# A minibinder against ribosome hibernation promoting factor

The binder covers a surface of ribosome hibernation promoting factor from Planctomycetota where two helices, a strand and their neighbouring loops meet. The patch combines methionines and other nonpolar side chains with small polar residues and several acidic ones. All structures and binding effects described here come from computational prediction, not from laboratory measurement.

Target sequence: MNVTVKSPHMEVTDSIREFVEGKVAKLPKYYDMIQSVDVILDMEADQAVVEIVVSAKRRNTFVATHRAEDLYASVDQCLHKITEQLRRHKDRVRDRQGPSHSELSGGGL

Starting binder, 63 residues: SKEEELREVMEKFFKLVKEGSKDKKQIFWLGFTILITMRAAKKSDKVIEAFDKFFDDVDKALN

In silico complex, binder last:
């Protein structure tokens, strides 16, 4: 999983990059098909603005944006939105697939 | 090093505050960077809380 952390207007220090990478490192627990995560950090007035773009296999893309008074809250809430999207996507894929034909026939004959 | 990163960010933050900078975005960004870096450098909770309180006071003074 490739992770990129950037800001168009602000310096991203090693400590900020490590903080964000540490939070993002948990995403594969929710969905194991993630290929890359792009995190964009900015300040707008007195709000920390976070955008997270998750690129997964089969051209699946998940995008969330959040703004809050502080950077911790904005990152956490943006990740919460991403995890909800990942969970819902995973549920739809499981519902569409159902039990395989071989699993059902293994129990019958 | 985390200690050197913290010193550099603190110098930038206090320079802007002392100069009465109108760049609130940079002041807030540097303040959050200091808090994150203090945790990464494993500073005591007392030191981090002291800075967090000062940062809140700066934020109120700018608004």
């Amino acid at each position: 999983m490739n992770v990129t952390v950037k800001s168009p207007h602000m310096e991203v220090t090693d400590s900020i990059r490590e903080f964000v990478e540490g939070k993002v490192a948990k995403l594969p627990k929710y969905y194991d098909m993630i290929q890359s995560v792009d995190v964009i950090l900015d300040m707008e007035a007195d709000q920390a603005v976070v955008e997270i773009v998750v690129s997964a296999k089969r051209r699946n893309t998940f995008v969330a944006t959040h703004r809050a008074e502080d950077l911790y809250a904005s990152v956490d809430q943006c990740l919460h939105k991403i995890t909800e999207q990942l969970r819902r996507h995973k549920d739809r894929v499981r519902d569409r697939q159902g039990p395989s034909h071989s699993e059902l026939s293994g129990g019958g004959l | 090093s985390k200690e050197e990163e913290l010193r550099e960010v603190m110098e930038k933050f206090f320079k802007l505050v002392k100069e009465g900078s109108k760049d609130k975005k940079q002041i807030f960004w540097l303040g959050f960077t200091i808090l994150i870096t203090m945790r990464a450098a494993k500073k005591s909770d007392k030191v981090i809380e002291a800075f967090d309180k000062f940062f809140d006071d700066v934020d109120k003074a700018l608004n």

The binder's second helix makes most of the contacts, while its first helix adds polar ones. Each mutant is built from the working design, meaning the best-ranked binder so far, and is compared with it.

## The second helix and position 59

Changing lysine 25 to valine and aspartate 59 to lysine renders the binder stickier toward the target in the model. Lys25 lies against target Met10, Met43, Glu44 and Ala45, whereas Val25 keeps just the methionines, suitable partners for a nonpolar side chain. On the binder's third helix, Asp59 has no lasting partner, but Lys59 grazes the oppositely charged target Glu69. Either change could be responsible, and both enter the working design.

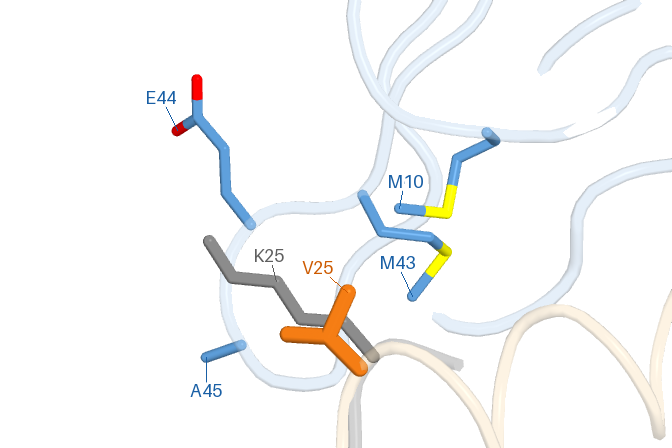
Lysine 25 to valine, with the old side chain in gray, the new one in orange and target Met10, Met43, Glu44 and Ala45 in blue. In every panel, a dashed line is a polar contact in that particular model; a bond that most other predictions lack is treated as absent in the text.

Threonine 33 to tyrosine with arginine 39 to methionine, compared with the working design, produces much looser predicted binding. Thr33 rests on target Thr13 and Ile16, and Arg39 on target Tyr72. The mutant cannot be placed reliably. A ring may be too bulky at position 33, though its effect cannot be separated from the loss of arginine.

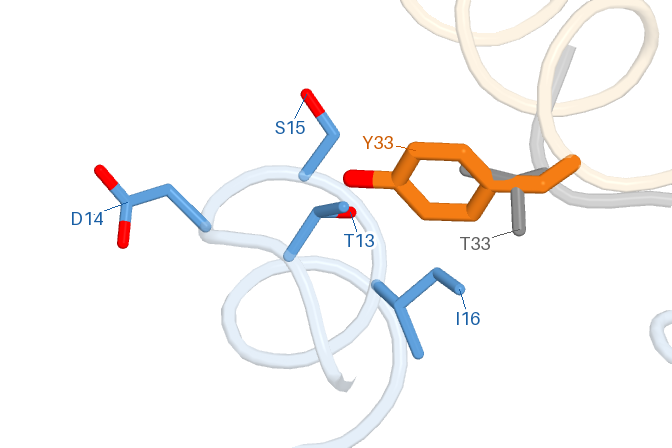
Threonine 33 to tyrosine, laid onto the earlier design's pose beside target Thr13, Asp14, Ser15 and Ile16.

With lysine 59 changed to serine, modelled binding drops sharply. A light touch on target Glu69 gives way to a complex with no dependable arrangement. Losing a positive charge near acidic residues may matter, but so faint a contact does not explain so large a fall.

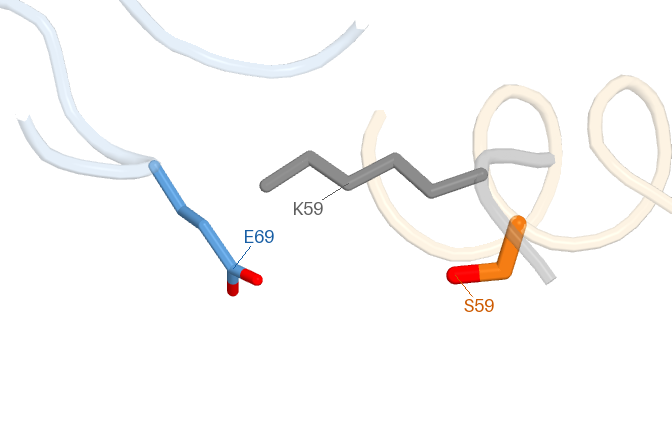
Lysine 59 to serine, overlaid on the earlier design's pose near target Glu69.

## The first helix and the nonpolar patch

Glutamate 5 to tyrosine is predicted to make the binder far less sticky. Glu5 hydrogen-bonds to target Ser15, despite sitting near the like charge of target Asp14. The mutant has no clear docking position, suggesting that the hydrogen bond may be worth more than relief from repulsion.

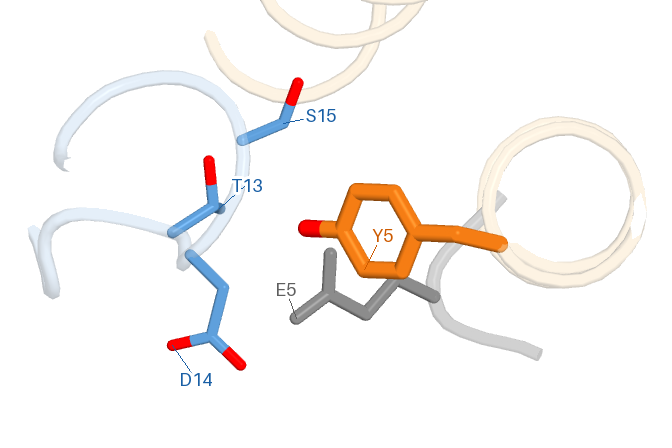
Glutamate 5 to tyrosine, with target Thr13, Asp14 and Ser15.

Against the working design, glutamine 26 to lysine with tryptophan 29 to methionine gives much weaker computed binding. Trp29 spreads across target Met10, Glu11, Ile16, Leu41, Met43 and Leu71, and hydrogen-bonds to the Glu11 backbone. Met29 reaches only the methionines, Lys26 loses glutamine's faint contact with target Met10, and the binder shifts. Removing the broad ring is the likelier cause, although the changes come together.

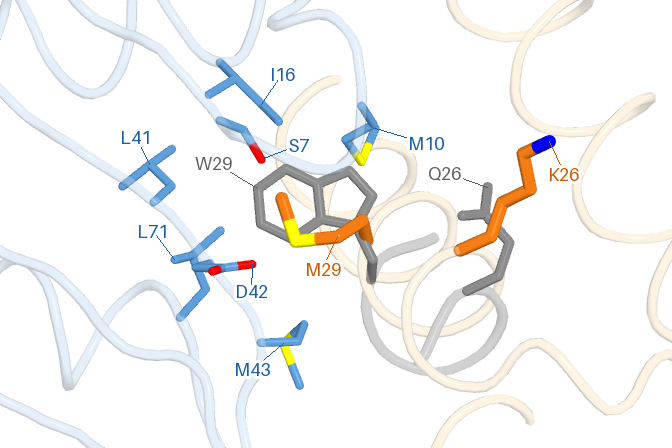
Tryptophan 29 to methionine and glutamine 26 to lysine, with target residues including Met10, Ile16, Leu41, Met43 and Leu71.

When glutamate 5 changes to isoleucine, binding falls steeply, according to the model. Isoleucine cannot keep the side-chain hydrogen bond to target Ser15 and only brushes that residue and its neighbour Asp14. Binder Thr37 gains a hydrogen bond to the same serine, apparently without making up the loss.

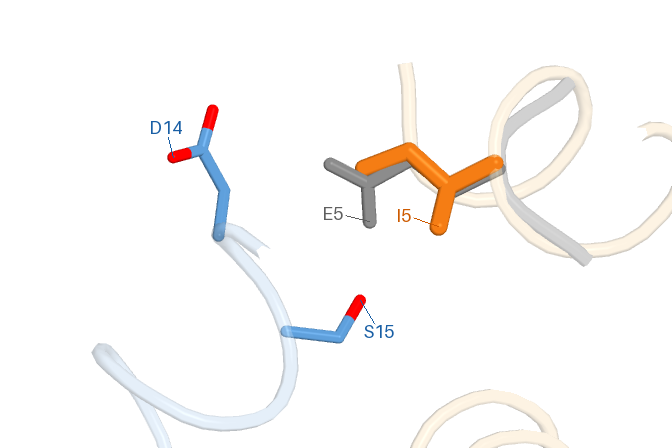
Glutamate 5 to isoleucine, beside target Asp14 and Ser15.

Glutamate 5 to lysine with isoleucine 36 to serine leaves the modelled binder much less sticky. In the working design, Glu5 bonds to target Ser15 and Ile36 sits among target Ile16, Phe19, Leu71 and Tyr72. No trustworthy complex emerges for the mutant. A small polar serine seems ill suited to that nonpolar group, but either change could do the damage.

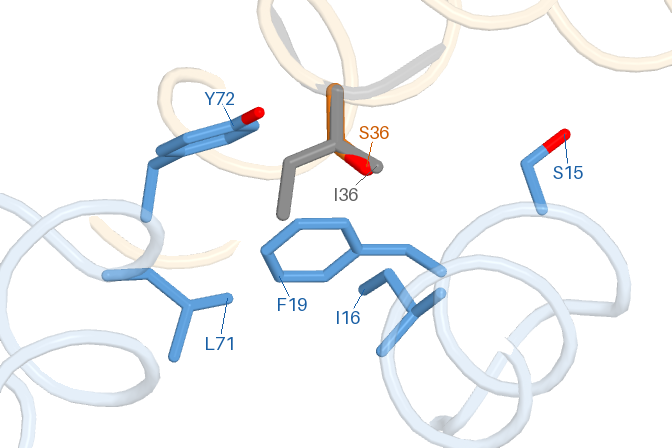
Isoleucine 36 to serine, placed on the earlier design's pose among target Ser15, Ile16, Phe19, Leu71 and Tyr72.

## Beside the target's acidic loops

Phenylalanine 28 to tyrosine with phenylalanine 32 to methionine produces tighter predicted binding than the working design. Tyr28 keeps the contact with target Asp46 and adds target Met43. Met32 retains target Met43, Ala48, Glu69 and Leu71 while giving up Asp70, and binder Ile36 now reaches target Ser15. A hydroxyl-bearing ring and a flexible chain may fit this partly polar edge better. The two changes are carried forward together.

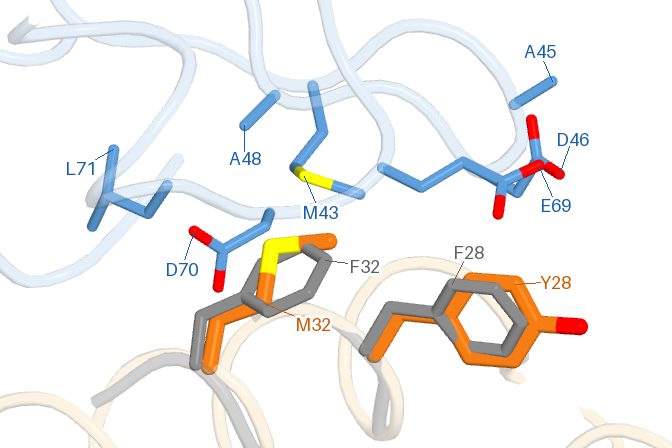
Phenylalanine 32 to methionine and phenylalanine 28 to tyrosine, with target residues including Met43, Asp46, Ala48, Glu69 and Leu71.

On changing lysine 59 to glutamate, computed binding drops a long way. Position 59 loses its glancing contact with target Glu69, and binder Met32 loses that partner too. Repulsion between the glutamates is plausible, and together with the serine result this suggests a preference for positive charge here.

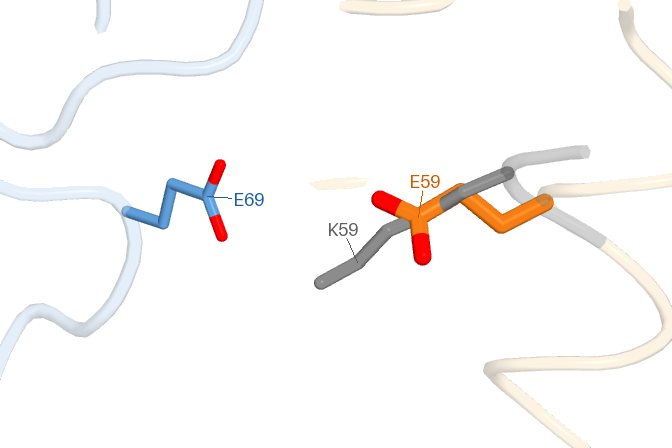
Lysine 59 to glutamate, with target Glu69.

## Around the target's first helix and the loop before it

Lysine 2 to asparagine with glutamate 5 to leucine renders the binder less sticky in the prediction. The salt bridge from Lys2 to target Glu18 disappears, and Asn2 merely skims target Ser15. Leu5 lies against target Thr13 and Ser15 without glutamate's hydrogen bonds to them. New contacts from binder Thr33 to target Thr13 and from binder Thr37 to target Ser15 seem insufficient to compensate.

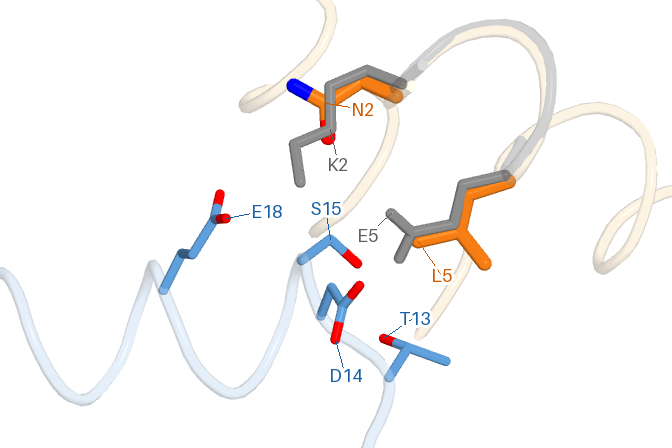
Glutamate 5 to leucine and lysine 2 to asparagine, with target Thr13, Asp14, Ser15 and Glu18.

Relative to the working design, valine 25 to methionine with threonine 33 to lysine gives far looser modelled binding. Val25 touches target Met10 and Met43, and Thr33 touches target Ile16, but the mutant's placement is too uncertain to read. Both replacements are longer, so crowding is possible, as is a cost for putting charge against isoleucine.

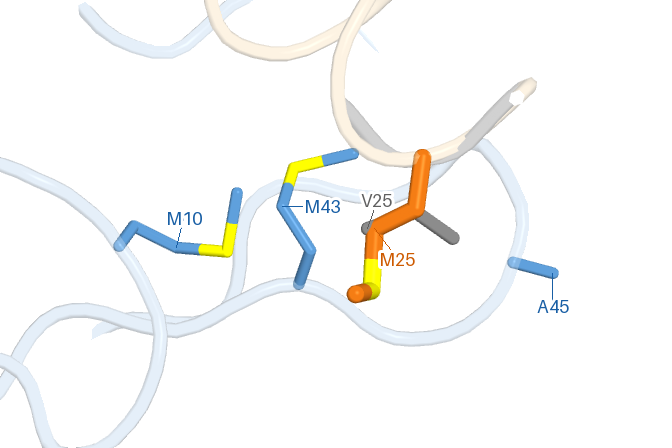
Valine 25 to methionine, laid onto the earlier design's pose by target Met10, Met43 and Ala45.

With lysine 2 changed to methionine and glutamate 5 to phenylalanine, predicted binding falls heavily. Neither new side chain can reproduce the salt bridge to target Glu18 or the hydrogen bonds to target Thr13 and Ser15, and no convincing complex appears. This stretch of the target seems to prefer polar partners.

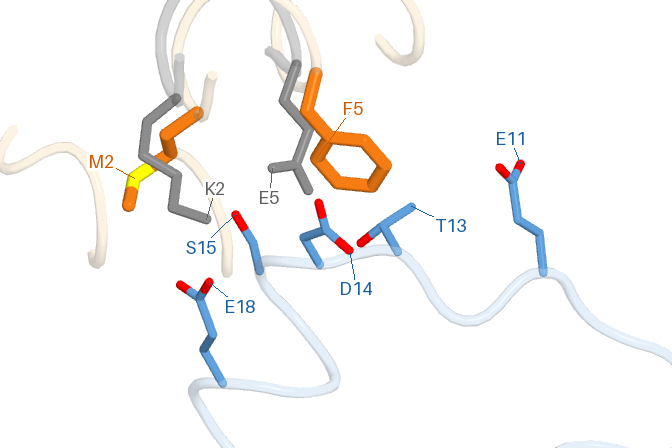
Glutamate 5 to phenylalanine and lysine 2 to methionine, overlaid on the earlier design's pose near target Glu11, Thr13, Asp14, Ser15 and Glu18.

## Position 32 and its neighbours on the target

Glutamate 5 to glutamine with methionine 32 to phenylalanine is expected to make the binder much less sticky. Although similar in shape to glutamate, Gln5 loses the hydrogen bonds and only grazes target Asp14 and Ser15. Phe32 keeps target Met43 and Leu71 but trades Ala48 and Glu69 for Asp70. The carboxylate may be needed at position 5, though the returning ring could also contribute.

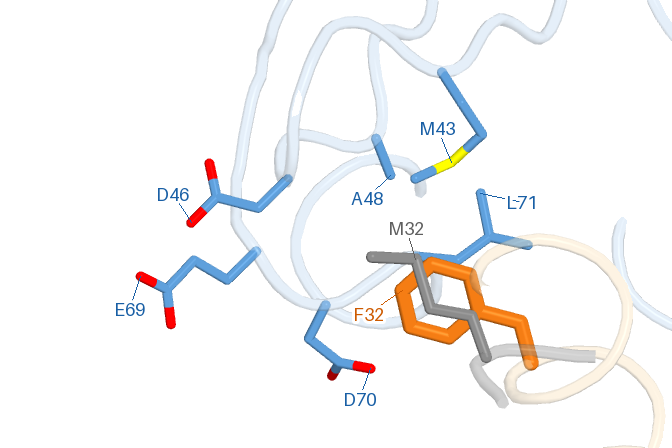
Methionine 32 to phenylalanine, with target residues including Met43, Ala48, Glu69, Asp70 and Leu71.

Methionine 32 to asparagine, compared with the working design, yields tighter computed binding. Of methionine's packing against target Met43, Ala48, Glu69 and Leu71, only that with Leu71 remains, but the new amide hydrogen-bonds to the backbone of target Glu69 and Leu71. Binder Lys59 now forms a salt bridge with target Glu69, and binder Tyr28 adds target Ala45. Satisfying backbone groups appears more valuable here than broad nonpolar cover. Asn32 joins the working design.

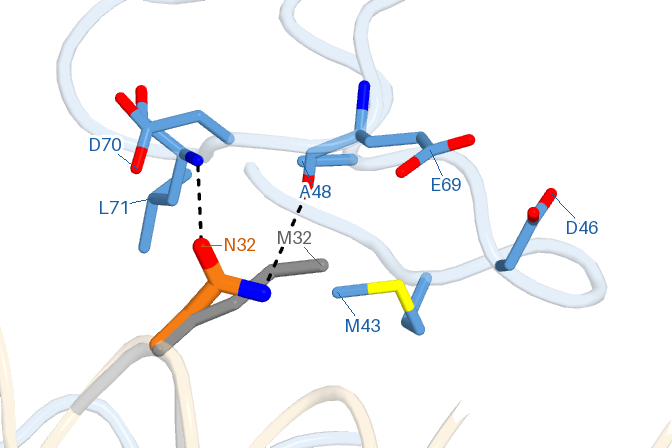
Methionine 32 to asparagine, with target residues including Met43, Ala48, Glu69, Asp70 and Leu71.

## The nonpolar centre

After changing tyrosine 28 to leucine and isoleucine 36 to methionine, binding drops greatly in the model. Leu28 holds target Met43 and Asp46 but loses Ala45. Met36 keeps target Ile16, Phe19 and Leu71 and exchanges Ser15 for Tyr72. These modest differences do not account for the size of the loss or show which change causes it.

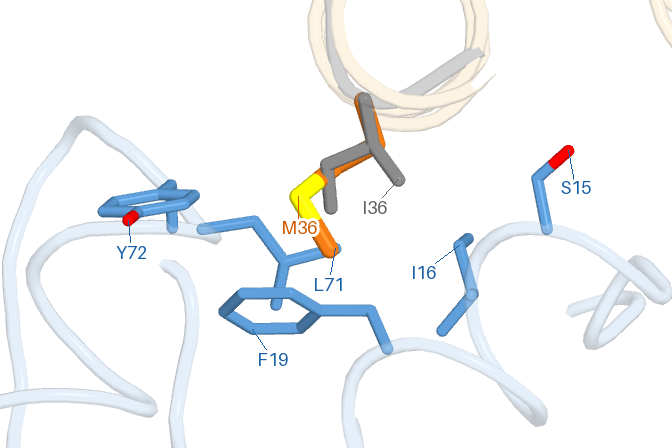
Isoleucine 36 to methionine, among target Ser15, Ile16, Phe19, Leu71 and Tyr72.

Tryptophan 29 to tyrosine renders the binder far less sticky in the prediction. Tyrosine preserves the hydrogen bond to the backbone of target Glu11 but no longer reaches target Leu41 and Leu71. Binder Val25 also loses target Met10 and Met43, and binder Tyr28 loses the latter. The larger ring therefore seems both to fill the site and to help seat its neighbours.

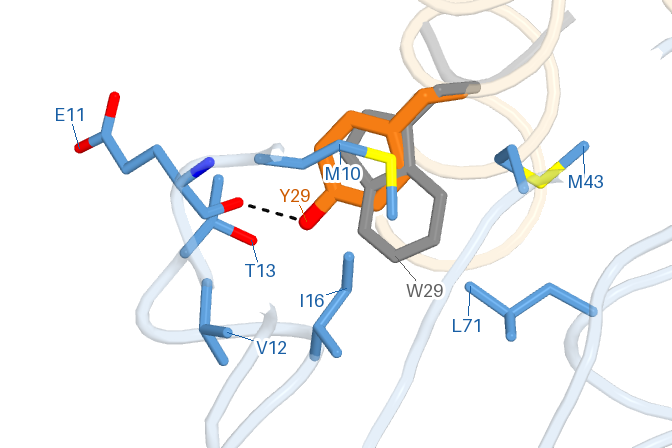
Tryptophan 29 to tyrosine, with target residues including Met10, Glu11, Ile16, Met43 and Leu71.

Tryptophan 29 to valine with alanine 40 to glutamine produces much looser predicted binding than the working design. The mutant has no reliable placement. Valine offers neither tryptophan's reach nor its hydrogen bond, so the loss fits the other replacements at position 29. Ala40 only brushes target Ser15, and the effect of glutamine there remains unresolved.

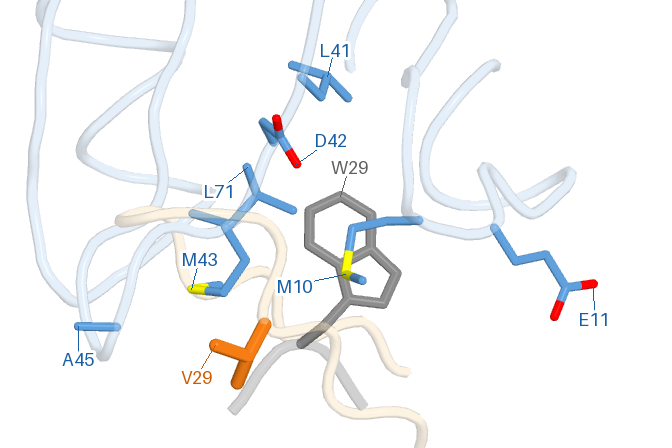
Tryptophan 29 to valine, placed on the earlier design's pose near target residues including Met10, Glu11, Leu41, Met43 and Leu71.

## The whole interface

The best design carries lysine 25 to valine, phenylalanine 28 to tyrosine, phenylalanine 32 to asparagine and aspartate 59 to lysine. It ranks far above the start, and its interface is predicted with confidence.

Final sequence: SKEEELREVMEKFFKLVKEGSKDKVQIYWLGNTILITMRAAKKSDKVIEAFDKFFDDVKKALN

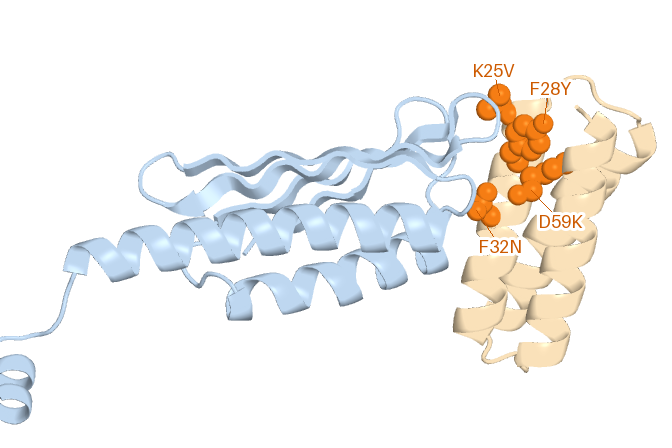
The whole final complex, with the target in pale blue, the binder in pale orange and side chains that differ from the start as orange spheres.

The predictions favor a binder centred on Trp29, which spans the target's nonpolar patch and bonds to the backbone of target Glu11. Around it, the favored arrangement puts compact Val25 on the target's methionines, aromatic Tyr28 beside target Asp46, small Thr33 on target Ile16 and branched Ile36 against target Phe19. Those four preferences are less certain, because the positions change only in pairs.

At the edges, the predictions favor specific polar partners: Asn32 for the backbone of target Glu69 and Leu71, Lys59 for the charge of target Glu69, Glu5 for target Thr13 and Ser15, and probably Lys2 for target Glu18. In the binder, they argue against shrinking Trp29, placing serine or an acid at position 59, and replacing Glu5, even though it sits beside a like charge.